Mutating a nanobody against a DUF6673 domain protein

The target is a DUF6673 domain-containing protein from Oscillospiraceae, possibly a single domain of it: MRINGVELPLDLYDLETAGRVQKALCNLSQELGALERKDVDWCESLREQMGAICRFFDTAFGKGTARRLFGRRQNLRSGYDAVNEFFRAFYEIRSRPDML

The starting design is a 126-residue nanobody: QVQLVESGGGLVQAGDSLRLSCAASGRTSFTPGSGWFRQALGKEREFVAVIDWVGDRKYYTDSVKGRFTISRDNAKNTVYLQMNSLKPEDTAVYYCARSLKLILKNTLPESEYDYWGQGTQVTVSS

Predicted complex (target, then binder):
């Protein structure tokens, strides 16, 4: 798949790829859930959410992926847009007739 | 394509419990948001509950907190709504819905849900 002009190969038939994606998805859910239970100021919450998104992409696709996607100027809306593009692609692959 | 089928609705007495099920007839168990909405006669459809793709993050509308529990079984591709201590004001058609977008504290607007069930009637008599 392609996100922000970056090609991100997503071969869910490859067991190592499926394992990294599974771990990344679980970590993202846990990190966002933990942030929602924290009592932190607004700016710290934004920073932590963006950090969780960056770690998601680096876990799923390898170190340096978040830097290639977002560069230096991290924008939380861009971060969530990228995650939502991933979910759309992930769902499409999982819905194919030949996918278990 | 995912088709969503609700079951478990019916007529019950106030204080009773019901468990709604939403089975997906499809190959995917991964949706970022899976939720329940309800529409009482003459009212707008309202959010009830939502659960994330692993089941760790759950959000409820205030009127059902402590009484309703959303859960999911990914092996069965099914989302549940356990409704305890039912009240007449819970009377509505209950719809399940799924979104391909990340949920943030039930802030995902209704228009962002991609798949909807046909609805199941829940009627709570006093």
């Amino acid at each position: 798949m392609r996100i922000n002009g970056v090609e991100l190969p997503l071969d869910l038939y490859d067991l190592e790829t499926a394992g990294r994606v599974q771990k990344a998805l679980c970590n993202l859910s846990q990190e966002l859930g933990a942030l929602e239970r924290k009592d932190v100021d607004w700016c710290e919450s934004l920073r932590e959410q963006m950090g969780a998104i960056c770690r998601f992409f680096d876990t799923a696709f390898g170190k340096g992926t978040a830097r290639r996607l977002f560069g230096r100027r991290q924008n939380l809306r861009s971060g969530y847009d990228a995650v939502n593009e991933f979910f759309r692609a992930f769902y499409e692959i999982r819905s194919r007739p030949d996918m278990l | 394509q995912v088709q969503l089928v609700e079951s478990g609705g019916g007529l019950v007495q106030a204080g009773d419990s019901l468990r709604l099920s939403c089975a997906a007839s499809g190959r995917t168990s991964f949706t970022p948001g899976s939720g329940w909405f309800r529409q009482a006669l003459g009212k707008e459809r309202e959010f009830v509950a939502v659960i994330d793709w692993v089941g760790d993050r759950k959000y409820y509308t205030d009127s059902v907190k402590g009484r309703f529990t959303i859960s999911r079984d990914n092996a069965k591709n099914t989302v549940y709504l356990q409704m305890n201590s039912l009240k007449p004001e819970d009377t509505a058609v209950y719809y399940c819905a799924r979104s391909l977008k990340l949920i943030l504290k039930n802030t995902l607007p209704e228009s962002e849900y991609d798949y909807w069930g046909q609805g199941t009637q829940v009627t709570v008599s006093s």

All structures and binding outcomes here are computed, not measured. Numbering runs sequentially along each chain, with no antibody scheme, and mutations are always in the binder.

The nanobody lies across a mostly helical surface. In CDR1, F30, T31 and P32 cover target L25, F87, F90 and Y91, while R27 reaches the target's tail. In CDR2, W53 sits among target L25, L28, S29 and F87, D52 hydrogen-bonds to target S29, and R57 and Y59 meet target E36. CDR3 runs along target Y80, N84 and Y91. This is the first working design.

The first mutant has R to Y at position 57 and L to P at position 104. R57 forms a salt bridge with target E36 and lies along S29, L32 and G33; L104 rests on target Y80. The mutant ranks far worse, with no reliable pose. Tyrosine cannot supply the charge, and proline may distort CDR3.

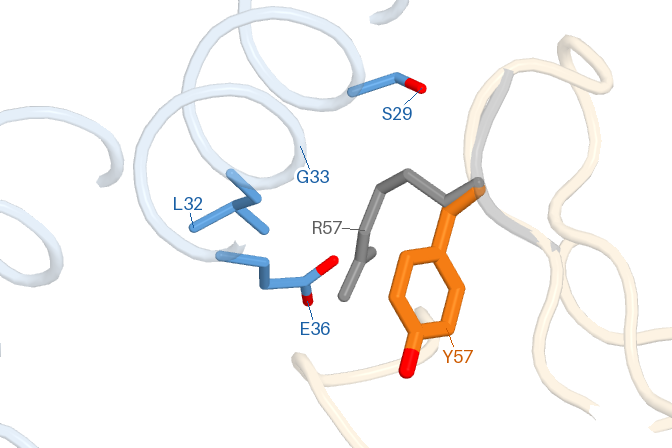
R to Y at 57, overlaid on the earlier pose near target S29, L32, G33 and E36, with the old side chain gray, the new orange and target residues blue. Each close-up shows one of several predicted models, with close polar atoms joined by dashes; the description keeps to bonds found in a majority of the models.

Next come F to Y at position 30, which touches target L25 and F90, and D to N at position 56, which grazes target S29 and Q30. This pair ranks better and becomes the working design. Y30 keeps F90 but leaves L25, N56 remains peripheral, and binder V54 now reaches target S29. The contacts offer no clear reason for the gain.

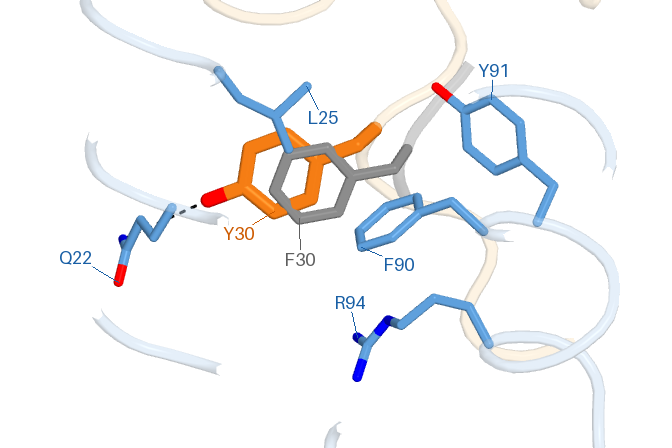
F to Y at 30, with target Q22, L25, F90, Y91 and R94.

P to V at position 32 is paired with Y to S at position 59. P32 sits on target F87, and Y59 hydrogen-bonds to target E36. The result ranks far worse. V32 still meets F87, but S59 is probably too short to reach E36. Binder T31 also loses target Y91, perhaps because CDR1 relies on proline's rigidity.

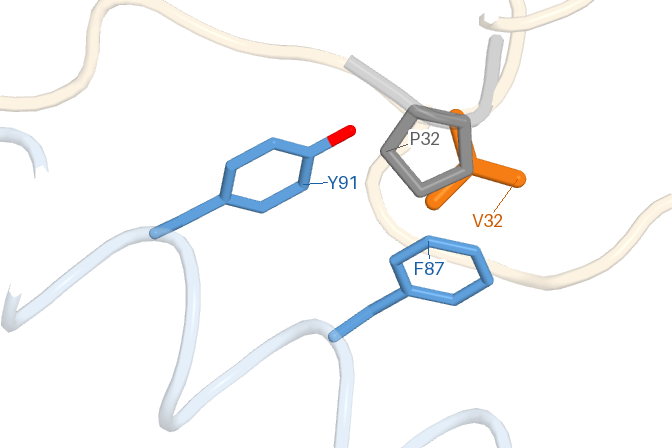
P to V at 32, with target F87 and Y91.

Another mutant takes R to Y at position 27 and Y to P at position 59. Here R27 hydrogen-bonds to the backbone of target P97 and M99 and lies against target M99 and L100, while Y59 bonds to target E36. It ranks worse. Y27 leaves the tail for target Y91, and P59 has no stable contact. Lost hydrogen bonds at either end of the interface could be responsible.

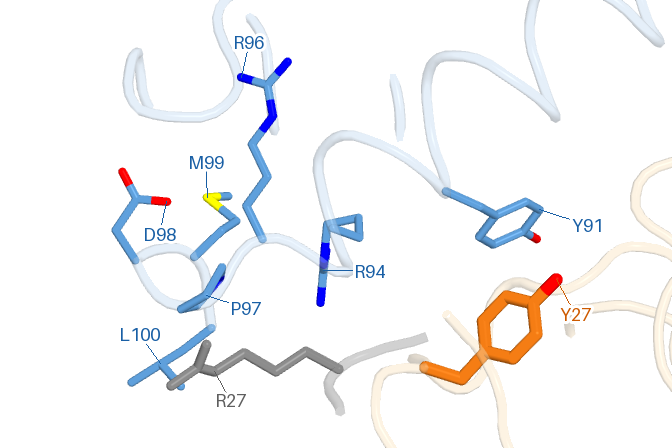
R to Y at 27, with target Y91, R94 and R96 through L100.

P to Y at position 32 comes with L to V at position 102. P32 contacts target F87; L102 nestles against target L32, Y80 and V83, its backbone bonded to N84. The design ranks far worse and finds no dependable placement. Tyrosine may crowd F87, and the shorter, branched valine may underfill leucine's site.

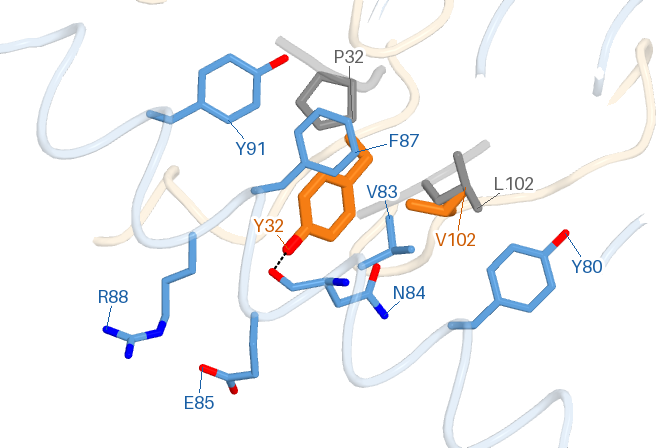
L to V at 102 and P to Y at 32, with target Y80, V83, N84, F87 and Y91.

R to L at position 57 alters the salt-bridge partner of target E36, and L to Y at position 100 alters a residue resting on target Y91. Together they rank far worse, and the pose is uncertain. Both replacements of R57 remove its charge and end this way, suggesting that the bridge matters, though neither is tested alone.

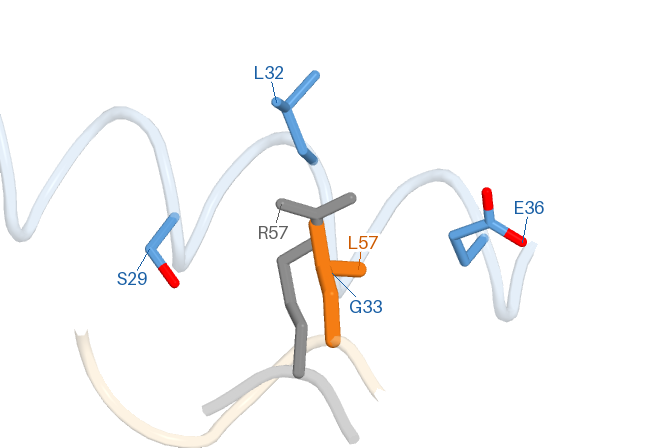
R to L at 57, with target S29, L32, G33 and E36.

Now come Y to F at position 30, which touches target F90, and V to G at position 54, which touches target C26 and S29. The mutant ranks better, and both mutations enter the working design. The restored F30 contacts target L25, F87 and F90, a nonpolar patch that plausibly suits a ring without a hydroxyl. G54 only brushes S29, but binder N56 now settles against it, so glycine may give the turn room. Binder V2 also gains a backbone hydrogen bond to target Y91.

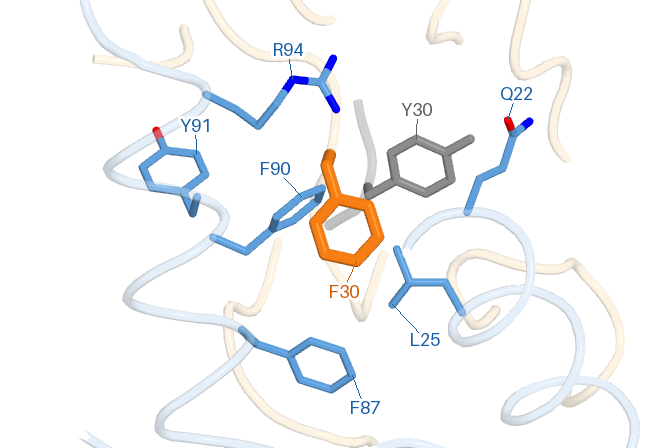
Y to F at 30, with target Q22, L25, F87, F90, Y91 and R94.

T to W at position 28 accompanies G to N at position 55. T28 fits against target Y91, R94 and S95, and G55 skims target S29. This combination ranks far worse, without a trustworthy pose. Tryptophan may be too large for the site, or the CDR2 turn may need glycine's flexibility.

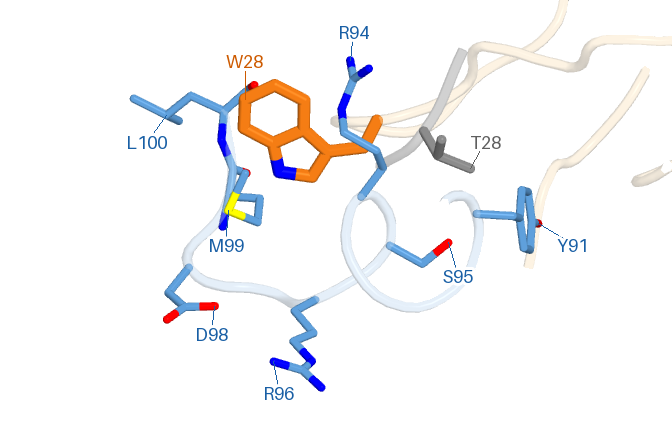
T to W at 28, overlaid on the earlier pose near target Y91, R94, S95 and R96.

The next mutations are G to R at position 54, which lightly touches target S29, and Y to I at position 115, which lies against and hydrogen-bonds to target Y91. They rank far worse, leaving the binding mode unresolved. Arginine could crowd the helix, while isoleucine offers neither tyrosine's ring nor its hydroxyl.

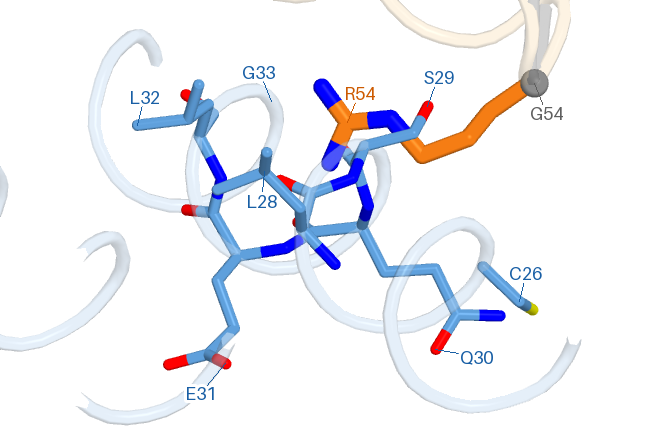
G to R at 54, overlaid on the earlier pose near target C26, S29, Q30 and G33.

W to Y at position 53 is combined with L to F at position 100. W53 contacts target L25, L28, S29 and F87 and bonds to the L25 backbone; binder L100 touches target Y91. The mutant ranks far worse. Y53 hydrogen-bonds to L25 and S29 but loses L28, while F100 reaches target R88 as well as Y91. The extra hydrogen bond may not repay the loss of tryptophan's broad surface, or F100 may fit poorly.

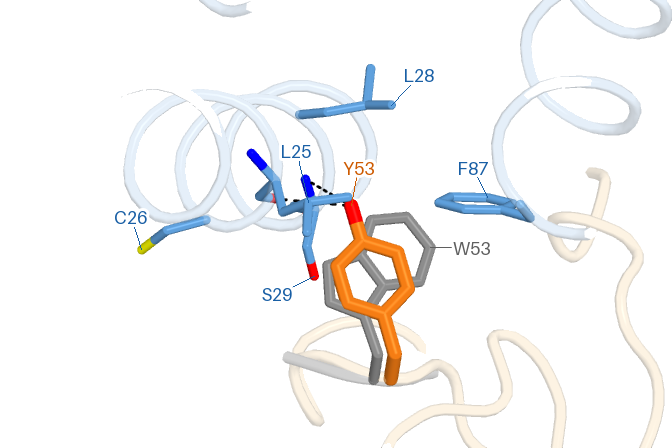
W to Y at 53, with target L25, C26, L28, S29 and F87.

D to R at position 52 replaces a hydrogen-bond partner of target S29, and L to V at position 100 shortens the side chain on target Y91. This one ranks far worse. The pose shifts, neither new residue holds a contact, and binder F30 loses target F90. Arginine probably cannot mimic a short hydrogen-bond acceptor, and valine may fall short of Y91.

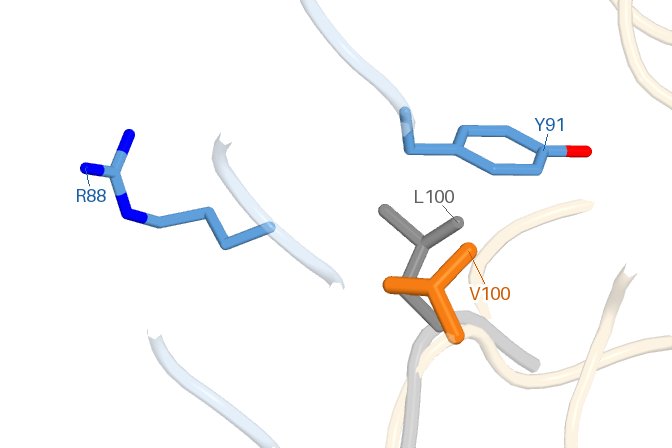
L to V at 100, with target R88 and Y91.

Within CDR3, the mutations are I to P at position 103 and P to G at position 109. Neither old residue has a lasting target contact. The pair ranks better and is carried into the working design. The new residues also stay off the target, and binder Y115 loses its hydrogen bond to target Y91, so contacts do not explain the gain. Proline might steady the loop beside binder L102, or glycine might relieve strain.

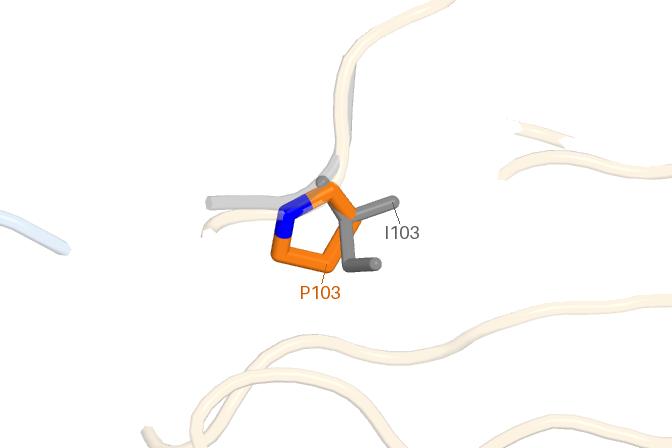
I to P at 103, with no target residue near enough to draw.

R to L at position 27 goes with K to R at position 101. R27 now lies on target S95 and P97, and K101 on target N84. The mutant ranks worse. L27 moves to target Y91, R101 hardly reaches N84, and binder F30 loses target F87. Like tyrosine earlier, leucine abandons the tail, which may prefer a long polar side chain.

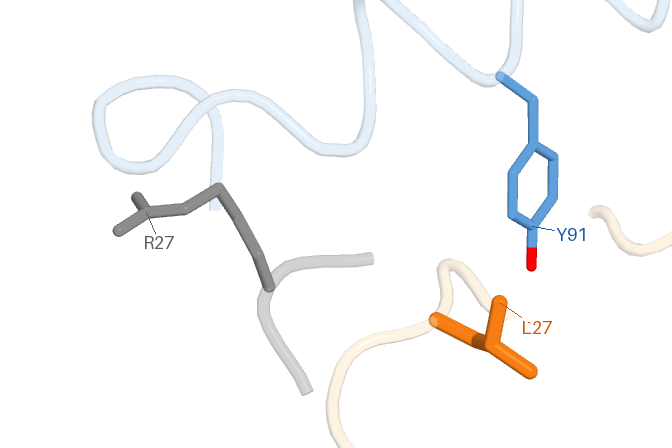
R to L at 27 near target Y91, with the old binder overlaid on the new pose.

Y to N at position 59 is tried with L to Y at position 100. Y59 rests on and hydrogen-bonds to target E36; binder L100 meets target Y91. The outcome ranks far worse. N59 loses E36, as serine and proline did, suggesting that tyrosine's reach is needed. Y100 leaves Y91 and merely grazes target N84, F87 and R88.

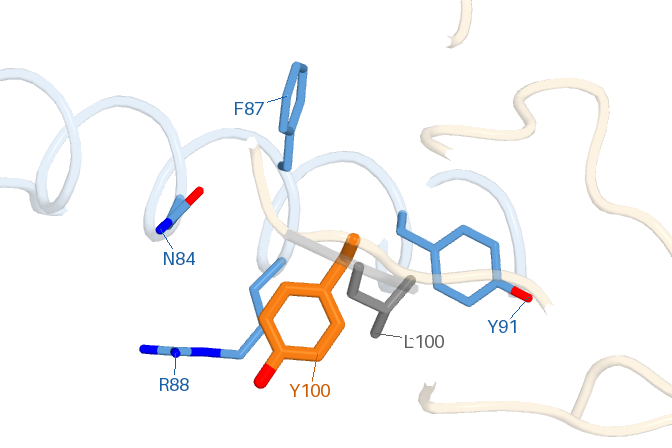
L to Y at 100, with target N84, F87, R88 and Y91.

In CDR2 come D to L at position 52 and N to G at position 56. Both old residues hydrogen-bond to target S29, and N56 also lies against S29 and Q30. The design ranks far worse. Neither replacement keeps a firm contact, and binder W53 loses its bond to the target L25 backbone. The polar network around S29 probably helps seat the whole loop.

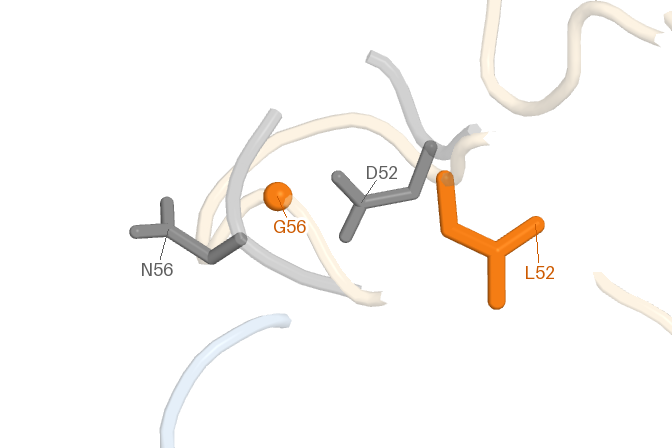
N to G at 56 and D to L at 52, with the old binder overlaid on the new pose and no target residue near enough to draw.

G to F at position 54 is also tested with N to G at position 56. G54 skims target S29, while N56 engages S29 and Q30. Combined, they rank far worse. F54 contacts target C26, S29 and Q30, and G56 bonds to S29 through its backbone. Despite these contacts, the ring may crowd the turn, or the asparagine side chain may be missed.

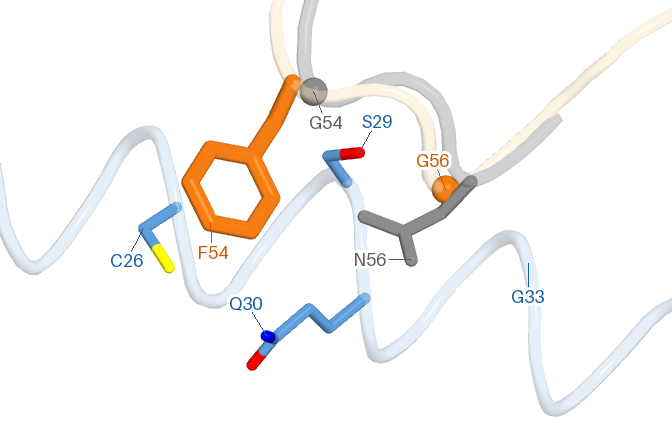
N to G at 56 and G to F at 54, with target C26, S29, Q30 and G33.

L to M at position 100 is joined by L to F at position 102. Binder L100 touches target Y91; L102 contacts target L32, Y80 and F87 and bonds through its backbone to N84. This mutant ranks worse. All those contacts survive, and F102 adds target L28, so lost contacts are not the explanation. Leucine's shape may simply fit one or both sites better.

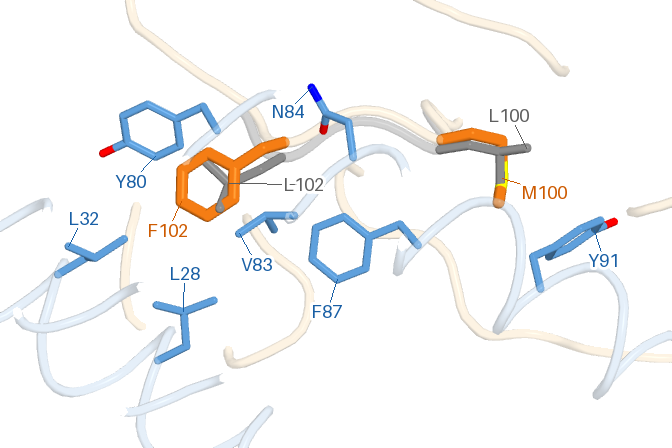
L to F at 102 and L to M at 100, with target L28, L32, Y80, N84, F87 and Y91.

F to Y at position 30 returns, with N to G at position 56. F30 covers target L25, F87 and F90, and N56 meets target S29 and Q30. The pair ranks far worse. Y30 gains a hydrogen bond to target Q22 but loses F87, G56 keeps only a backbone bond to S29, and binder R27 loses target S95 and P97. Y30 appeared in an earlier improvement, whereas every G56 mutant ranks far worse, so losing N56 is the likelier cause.

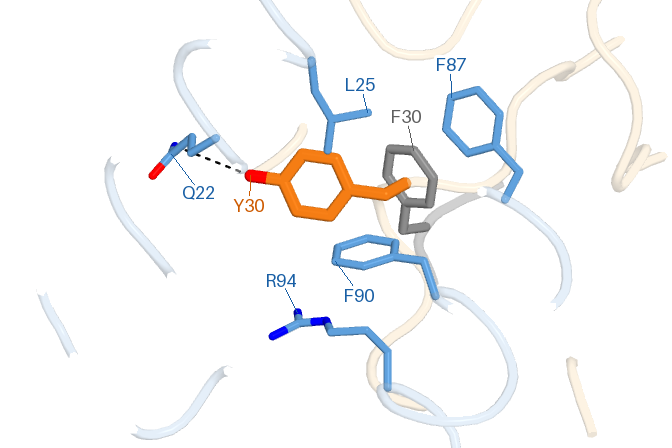
F to Y at 30, with target Q22, L25, F87, F90 and R94.

The best design overall is the working design that gained P103 and G109: QVQLVESGGGLVQAGDSLRLSCAASGRTSFTPGSGWFRQALGKEREFVAVIDWGGNRKYYTDSVKGRFTISRDNAKNTVYLQMNSLKPEDTAVYYCARSLKLPLKNTLGESEYDYWGQGTQVTVSS

It ranks far better than the start and has a confidently predicted interface. It carries V to G at position 54, D to N at position 56, I to P at position 103 and P to G at position 109, with position 30 back at F.

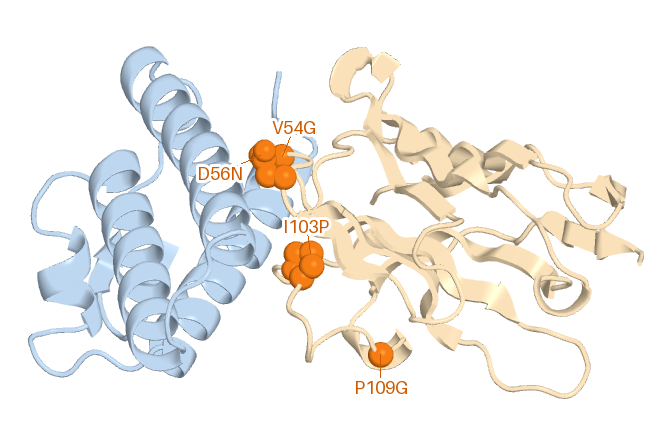
The final complex, target pale blue and binder pale orange, with side chains that differ from the start as orange spheres.

Because mutations come in pairs, preferences at single positions remain inferences. The predictions favor covering the target's nonpolar surface around L25, L32, Y80, F87, F90 and Y91 with binder F30 and W53, a compact P32, and leucines at 100, 102 and 104. Target S29 appears to want short polar partners, binder D52 and N56, with glycines at 54 and 55 between them. Target E36 is best served by a positive charge at binder 57 and tyrosine's long reach at 59. Near target Y91 and the tail, the modelled preference is for binder R27, a small T28 and an aromatic Y115, while P103 and G109 may help through loop shape.

The predictions argue against removing the partners of target S29 or E36, adding bulk at binder 28, 32 or 54, and resizing the CDR3 leucines, even when a larger side chain touches more of the target.